The binder in this study covered a mostly helical face of the ribonuclease VapC from Gammaproteobacteria. Leucine and valine side chains formed a nonpolar patch there, bordered by glutamines and by the negative charges of an aspartate and a glutamate. The binder was a nanobody (VHH) of 113 residues. Every structure and every binding outcome described here was computed rather than measured.

Target sequence: MKVAVDSSILVAALLPHEDGHQACVALLEQSSHVTAWPHVMSETFSSLTGGRHGWRAKPNQASQLIDDLLPQLSFTELTATDMSAALREAHLVGVRGGAIYDYLHLVAAKKAGAEAFYTLNSRHFAAVARAGDPHILSPESSL

Starting nanobody: DVQLQASGGGSVQAGGSLRLSCVASQNISTMLSLGWYRQVPGSQRERVALIFVSRTFYAGSVEGRFTISRDNAKNSIYLQMNNLKPEDSAVYYCRALGGGAYWGQGTQVTVSS

A model of the two together, with the target as the first chain:
Amino acid sequence: MKVAVDSSILVAALLPHEDGHQACVALLEQSSHVTAWPHVMSETFSSLTGGRHGWRAKPNQASQLIDDLLPQLSFTELTATDMSAALREAHLVGVRGGAIYDYLHLVAAKKAGAEAFYTLNSRHFAAVARAGDPHILSPESSL
Amino acid sequence: DVQLQASGGGSVQAGGSLRLSCVASQNISTMLSLGWYRQVPGSQRERVALIFVSRTFYAGSVEGRFTISRDNAKNSIYLQMNNLKPEDSAVYYCRALGGGAYWGQGTQVTVSS
């Protein structure tokens, strides 16, 4: 079963004291095919170095943690053509502002043929989901 | 701070085996990532083997020949190297990641034909 994840899953798995840490680690360990849109790496780096989690990694520490995650993931790219097409249709689901990134995560997950999209922010993704998008799940609700 | 002490390197003939050991000064059971890396002079350090949480990953050039393992009771990480080849000659470094990045000092492996 192919599943997709956003950066909230990766950040929680990397930070032992974060809410949902154990569930996100279990998701990554139990899933045989985990895919993500490569933007997830920038979002993870931003979260780790930004200090919102009560700890602020130095940039080289954040990059080393992300490097260790890479063997566990596959990545689904969005080409310029994919991006342009997705942006033309964003209005159909009411996407604006920063919600565009959540929408594009779902676009990539759909392109990958993922059956589920896991996130700790399921309401945010449900708000921008299209017909035929992967099932949006929280790792704790799927345990 | 976690200190890592690598040992077990040496000289062997091609086809031989070595077992590298890395002893940590503190508990490794909570580390997210444990690994072995190697470096030939003039090249970048390359990842050889990794334990991430409970999964293991290997460089393609060593898969099937090398095995990474851990012994939490001894705070130790191991690399069993079988069927060694001259291209495996390098300085081998252990590394631990979790709350910080910690590297061992390295141990030389030399494989002669």

Residues are numbered sequentially along each chain, not by an antibody numbering scheme. In the starting model, the nanobody's S33, R47, L50 and R95 gathered around the target's D68. Its CDR2 loop rested against the target's L14, V25, E29, L69, P71 and Q72, while L97 of CDR3 met the target's Q64 and L65. This design was the first to serve as the current lead, against which each new variant was compared.

## Variant 1: CDR1 and CDR2

S33->N + F52->V + R55->Y lowered the predicted affinity. In the lead, the binder's S33 hydrogen-bonded to the target's D68, F52 lay against L14, D68, L69 and Q72, and R55 hydrogen-bonded to the backbone of E29 and S31. The variant could not be placed reliably on the target, so its new contacts were unknown. Valine offers much less surface than phenylalanine, and tyrosine lacks arginine's charge, but no single swap could be blamed.

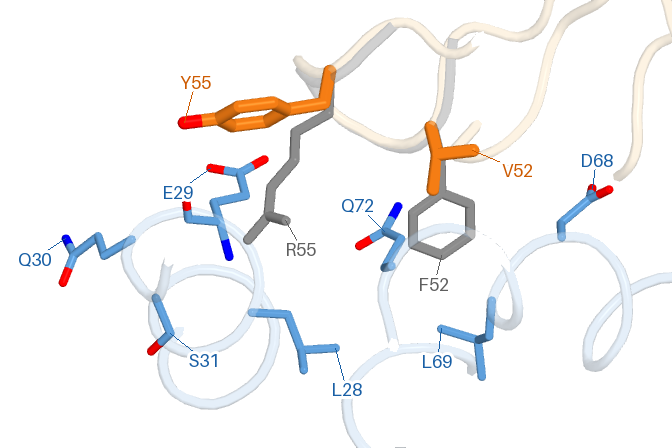
R55->Y + F52->V, overlaid on the earlier pose near the target's E29, S31, D68, L69 and Q72, with old side chains in gray, new ones in orange and target residues in blue. Throughout, dashed lines are the polar contacts of just the one model drawn; the text follows the consensus of the predictions, so the two can differ.

## Variant 2: CDR2 and CDR3

In the R55->G + L97->Q variant, the modelled bond with the target was weaker than in the current lead. Glycine removed the side chain that had reached the target's E29 and S31, and glutamine put a polar amide where leucine had rested on Q64 and L65. No dependable pose emerged, and either change could have been responsible.

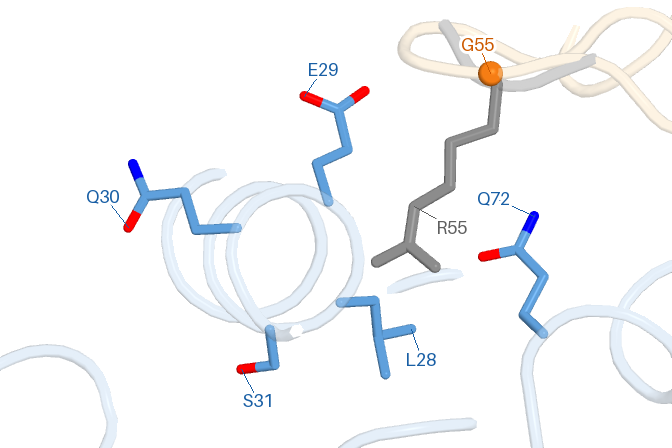
R55->G, overlaid on the earlier pose beside the target's L28, E29, Q30 and S31.

## Variant 3: Two rings and a charge

When introduced into the lead, F52->N + F57->I + R95->M impaired predicted binding. The swaps removed the binder's ring at the target's L14 and L69, its ring at P71 and Q72, and a salt bridge to D68. Methionine is long and flexible like arginine but cannot pair with a carboxylate. The binding geometry was uncertain, and these losses could not be weighed separately.

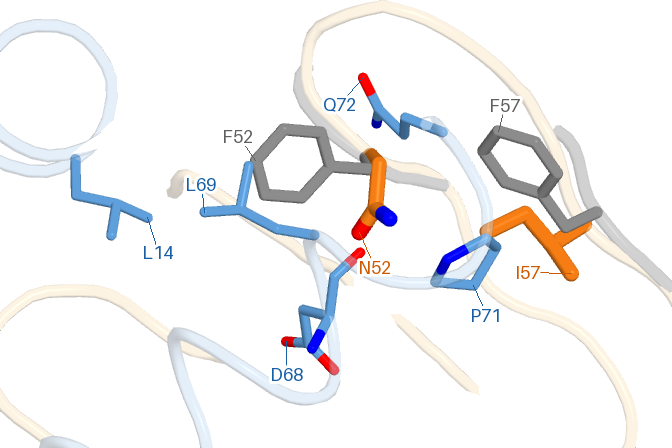
F52->N + F57->I, overlaid on the earlier pose with the target's L14, D68, L69, P71 and Q72.

## Variant 4: A hydroxyl and a relocated charge

F52->Y + R55->L + L97->K reduced the computed affinity. Tyrosine added a hydroxyl to the ring beside the target's L14 and L69, leucine could not reproduce the hydrogen bonds of the binder's R55, and lysine brought a charge next to the target's L65. Each was a plausible liability, but the model settled on no trustworthy arrangement that could distinguish them.

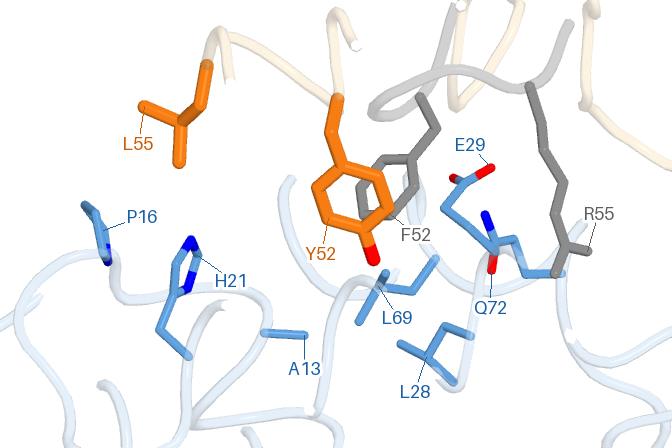
F52->Y + R55->L, shown with the target's A13, L28, E29, L69 and Q72.

## Variant 5: Alanine at position 52

The F52->A variant was predicted to hold the target less tightly than the current lead. A methyl group replaced the ring that had spanned the target's L14, D68, L69 and Q72, and the pose became uncertain. Because this swap stood alone, it suggested that the interface depended on bulk at this CDR2 position. It also offered one possible explanation for variants 1 and 3.

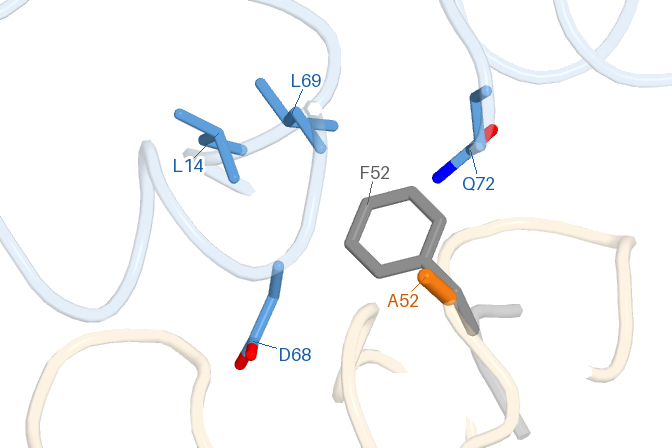
F52->A, shown with the target's L14, D68, L69 and Q72.

## Variant 6: Positions 33 and 55

Introducing S33->K + R55->L weakened the modelled binding. Lysine might in principle have paired with the target's D68, but that residue already had the binder's R47 and R95 as partners, and a long side chain may not have fitted where serine did. Leucine again gave up the arginine's hydrogen bonds near the target's E29. With no credible pose, both explanations remained conjecture.

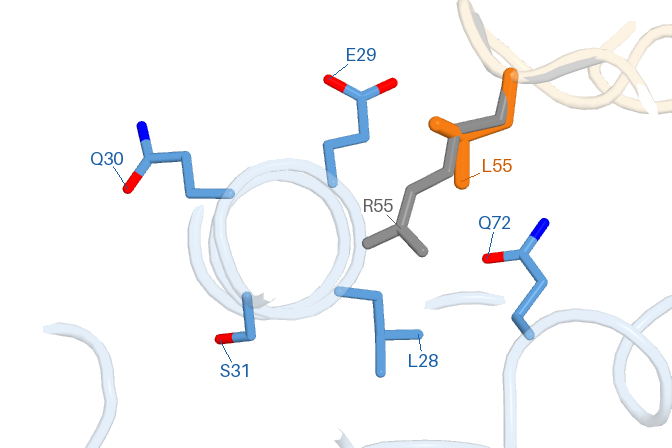
R55->L, overlaid on the earlier pose beside the target's L28, E29, Q30 and S31.

## Variant 7: Positions 52 and 101

F52->W + A101->L raised the predicted affinity by a large margin. The tryptophan kept the contacts with the target's D68, L69 and Q72, and reached A13 and V25 in place of L14. In CDR3, the binder's A101 had only grazed the target's Q64, whereas leucine packed against Q61 and Q64. Elsewhere, the binder's R47 met P71 and R95 gained a hydrogen bond to Q64, while R55 lost its bond to the backbone of S31.

Both swaps added nonpolar surface and probably filled the interface more completely, though their shares could not be separated. This variant became the current lead.

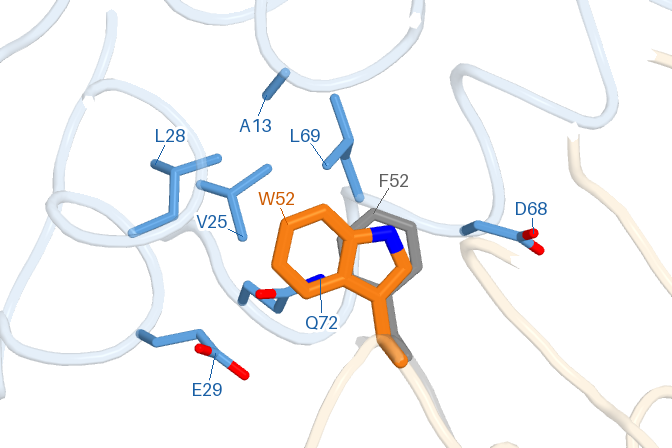
F52->W, shown with the target's A13, V25, D68, L69 and Q72.

## Variant 8: Tyrosine at position 52

In the W52->Y variant, the predicted bond was far weaker than in the current lead. Tyrosine still touched the target's L69 and Q72 but lost A13, V25 and D68. An aromatic ring alone was evidently insufficient. The broad indole of tryptophan appeared to bridge the target's helices in a way that a smaller ring with a polar tip could not.

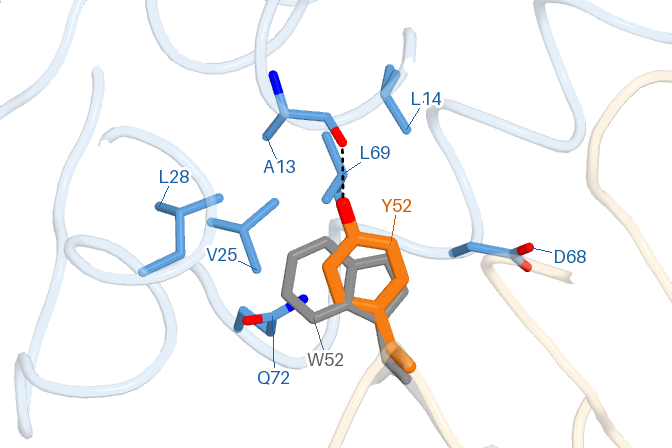
W52->Y, shown with the target's A13, V25, D68, L69 and Q72.

## Variant 9: Position 99 of CDR3

When introduced into the lead, G99->F improved computed binding. The glycine had made no steady contact. Phenylalanine packed against the target's P16, H17 and W55, and its backbone hydrogen-bonded to Q61. Proline and aromatic side chains are good partners for a phenyl ring, so the gain probably came from covering an additional patch on the target's loops. F99 joined W52 and L101 in the new lead.

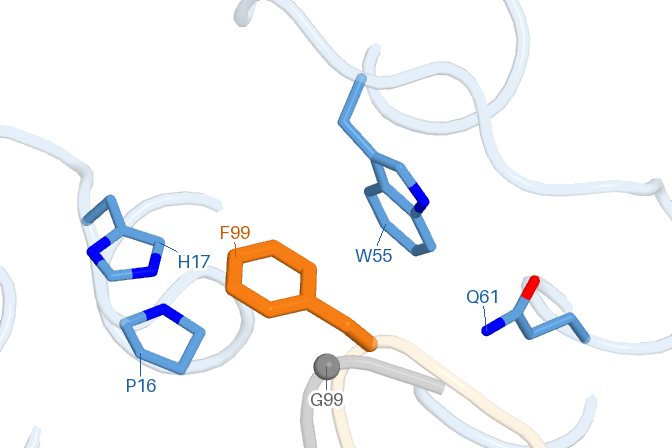
G99->F, shown with the target's P16, H17, W55 and Q61.

## Variant 10: Around the target's D68

L50->R + R95->K sharply lowered the predicted affinity. The binder's L50 had packed on the target's D68, while R95 had formed a salt bridge with it and a hydrogen bond to Q64. The variant yielded no reliable pose. An extra arginine may have crowded the site, or lysine may have failed to match the hydrogen-bonding geometry of the guanidinium group. As in variant 6, more positive charge near D68 brought no benefit.

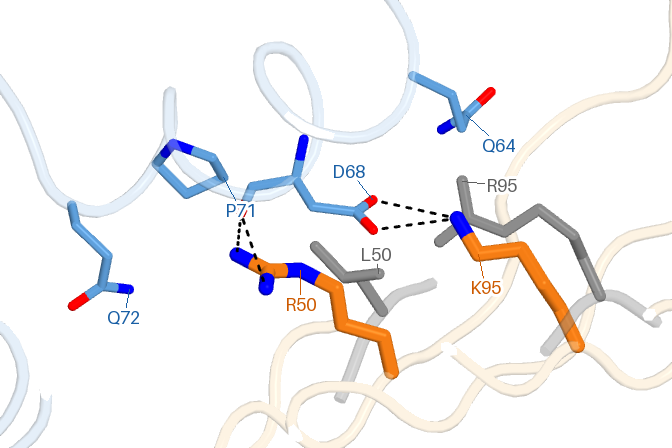
L50->R + R95->K, shown with the target's Q64, D68, P71 and Q72.

## Variant 11: Position 57 of CDR2

The F57->N variant had a weaker modelled bond with the target than the current lead. Asparagine stayed against the target's P71 and exchanged packing on Q72 for a hydrogen bond. The binder's R55 also gained bonds to the backbone of E29 and S31, but W52 lost touch with A13 and V25. The new polar contacts apparently did not repay the lost packing.

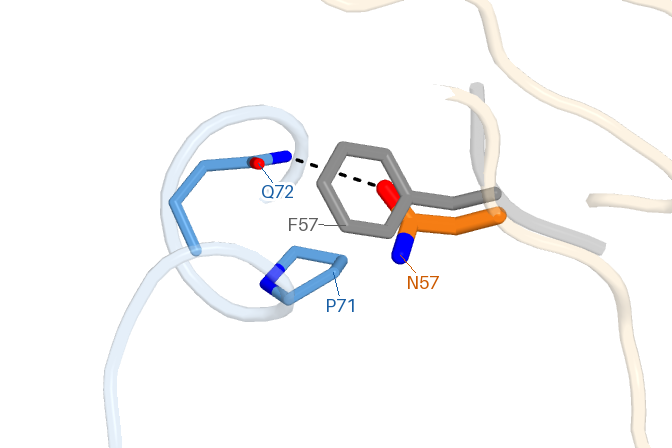
F57->N, shown with the target's P71 and Q72.

## Variant 12: Positions 52, 54 and 98

Introducing W52->S + S54->G + G98->F severely impaired predicted binding. Serine at 52 made hydrogen bonds to the target's D68 backbone and Q72 but gave up the tryptophan's packing. Glycine at 54 lost the hydrogen bonds to E29. The binder's F98 reached the target's P16, while R55 and L97 lost some of their contacts. Given variant 8, removal of the tryptophan was a likely cause, although the other swaps may have contributed.

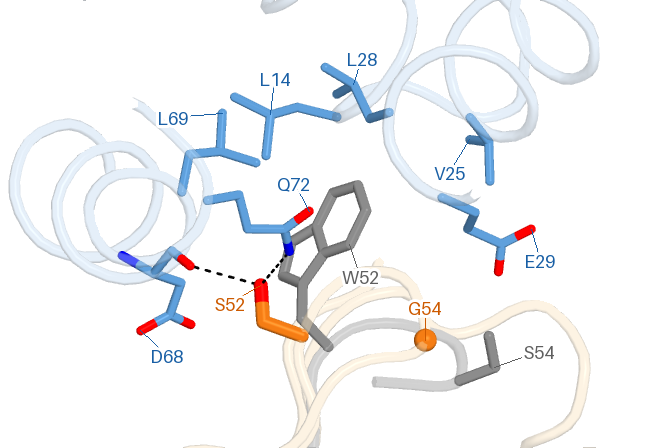
W52->S + S54->G, shown with the target's V25, E29, D68, L69 and Q72.

## Variant 13: Positions 57, 97 and 98

F57->N + L97->S + G98->D increased the computed affinity. The binder's N57 again touched the target's P71 and hydrogen-bonded to Q72. Serine at 97 merely brushed L65, where leucine had packed on Q64 and L65, and aspartate at 98 made only glancing contact with P16. Elsewhere, the binder's L32 gained H21, W52 traded A13 for L28, R55 moved a backbone hydrogen bond from L28 to E29, and R95 lost its bond to Q64.

Since F57->N alone had been unfavorable, one or both CDR3 swaps must have changed the balance. Their sparse contacts did not explain how, although an altered loop shape was one possibility. All three swaps were carried into the new lead.

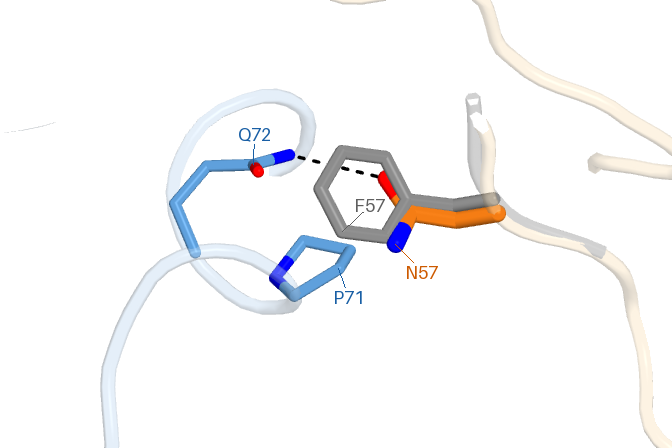
F57->N, shown with the target's P71 and Q72.

## Variant 14: Position 32 of CDR1

In the L32->Y variant, the predicted bond was about as strong as in the current lead. Leucine had packed on the target's L14 and H21. Tyrosine packed on H21 and V25 and hydrogen-bonded to H21 and Q22. Such bonds must compete with water, and they may only have offset the lost contact with L14. The lead kept L32.

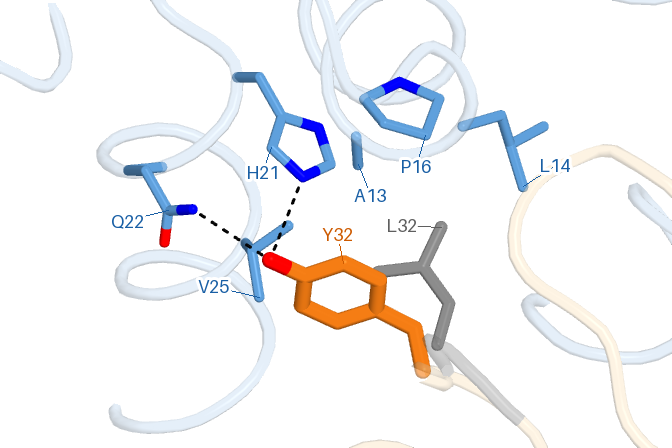
L32->Y, shown with the target's L14, H21, Q22 and V25.

## Variant 15: Positions 57 and 100

When introduced into the lead, N57->S + G100->A had little effect on modelled binding. Serine retained the target's P71 but lost the hydrogen bond to Q72, and alanine, like glycine, only skimmed Q61. The binder's F99 picked up P16, while W52 lost E29. The hydrogen bond from position 57 therefore seemed dispensable in this setting, and the lead was unchanged.

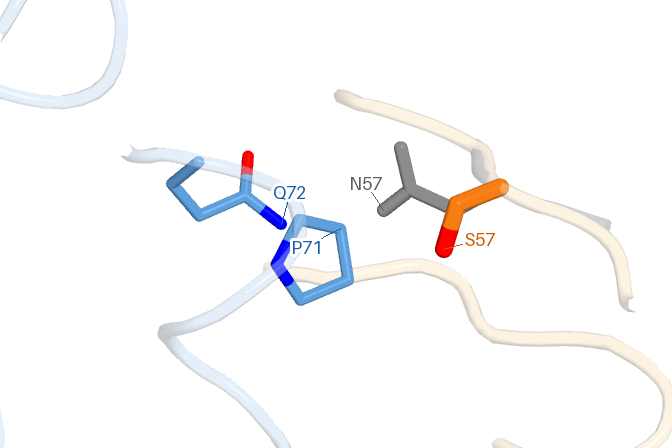
N57->S, shown with the target's P71 and Q72.

## The resulting design

The best design overall was variant 13, which differed from the start by F52->W + F57->N + L97->S + G98->D + G99->F + A101->L. It was predicted to bind far better than the starting nanobody, and its interface was modelled with confidence.

Final nanobody: DVQLQASGGGSVQAGGSLRLSCVASQNISTMLSLGWYRQVPGSQRERVALIWVSRTNYAGSVEGRFTISRDNAKNSIYLQMNNLKPEDSAVYYCRASDFGLYWGQGTQVTVSS

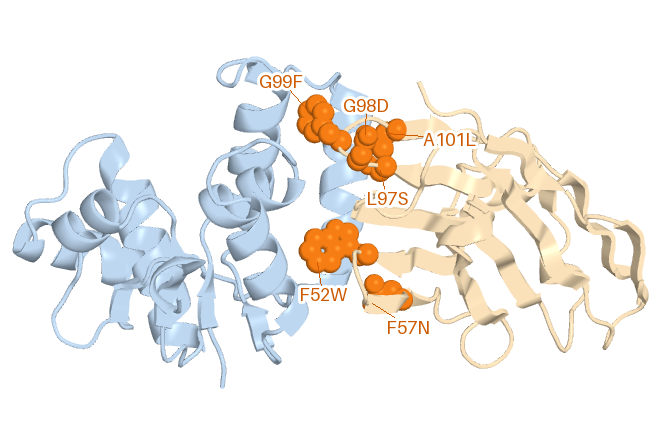
The whole final complex, with the target in pale blue, the binder in pale orange and the side chains that differ from the start as orange spheres.

## What the target asked of a binder

The predictions favored large nonpolar side chains at separate anchor points. The clearest was tryptophan at binder position 52, which finally lay against the target's V25, L28, E29, L69 and Q72. Phenylalanine at 99 supplied another, settling against the target's L15, W55, A57 and L65. Leucine at 101 covered Q61, Q64 and L65, although its benefit was never isolated.

Around these anchors, the favored designs kept their polar partners for the target's acidic residues. The binder's S33, R47 and R95 engaged D68, with L50 packed alongside, and S54 and R55 held the region around E29. Variants that replaced any of these residues all fared worse, though always with other swaps present. Position 32 accepted leucine or tyrosine, and small polar residues served at 57 once S97 and D98 were in place.

The predictions argued against shrinking position 52 or putting tyrosine there, against crowding D68 with further positive charge, and against giving up broad packing merely to add hydrogen bonds.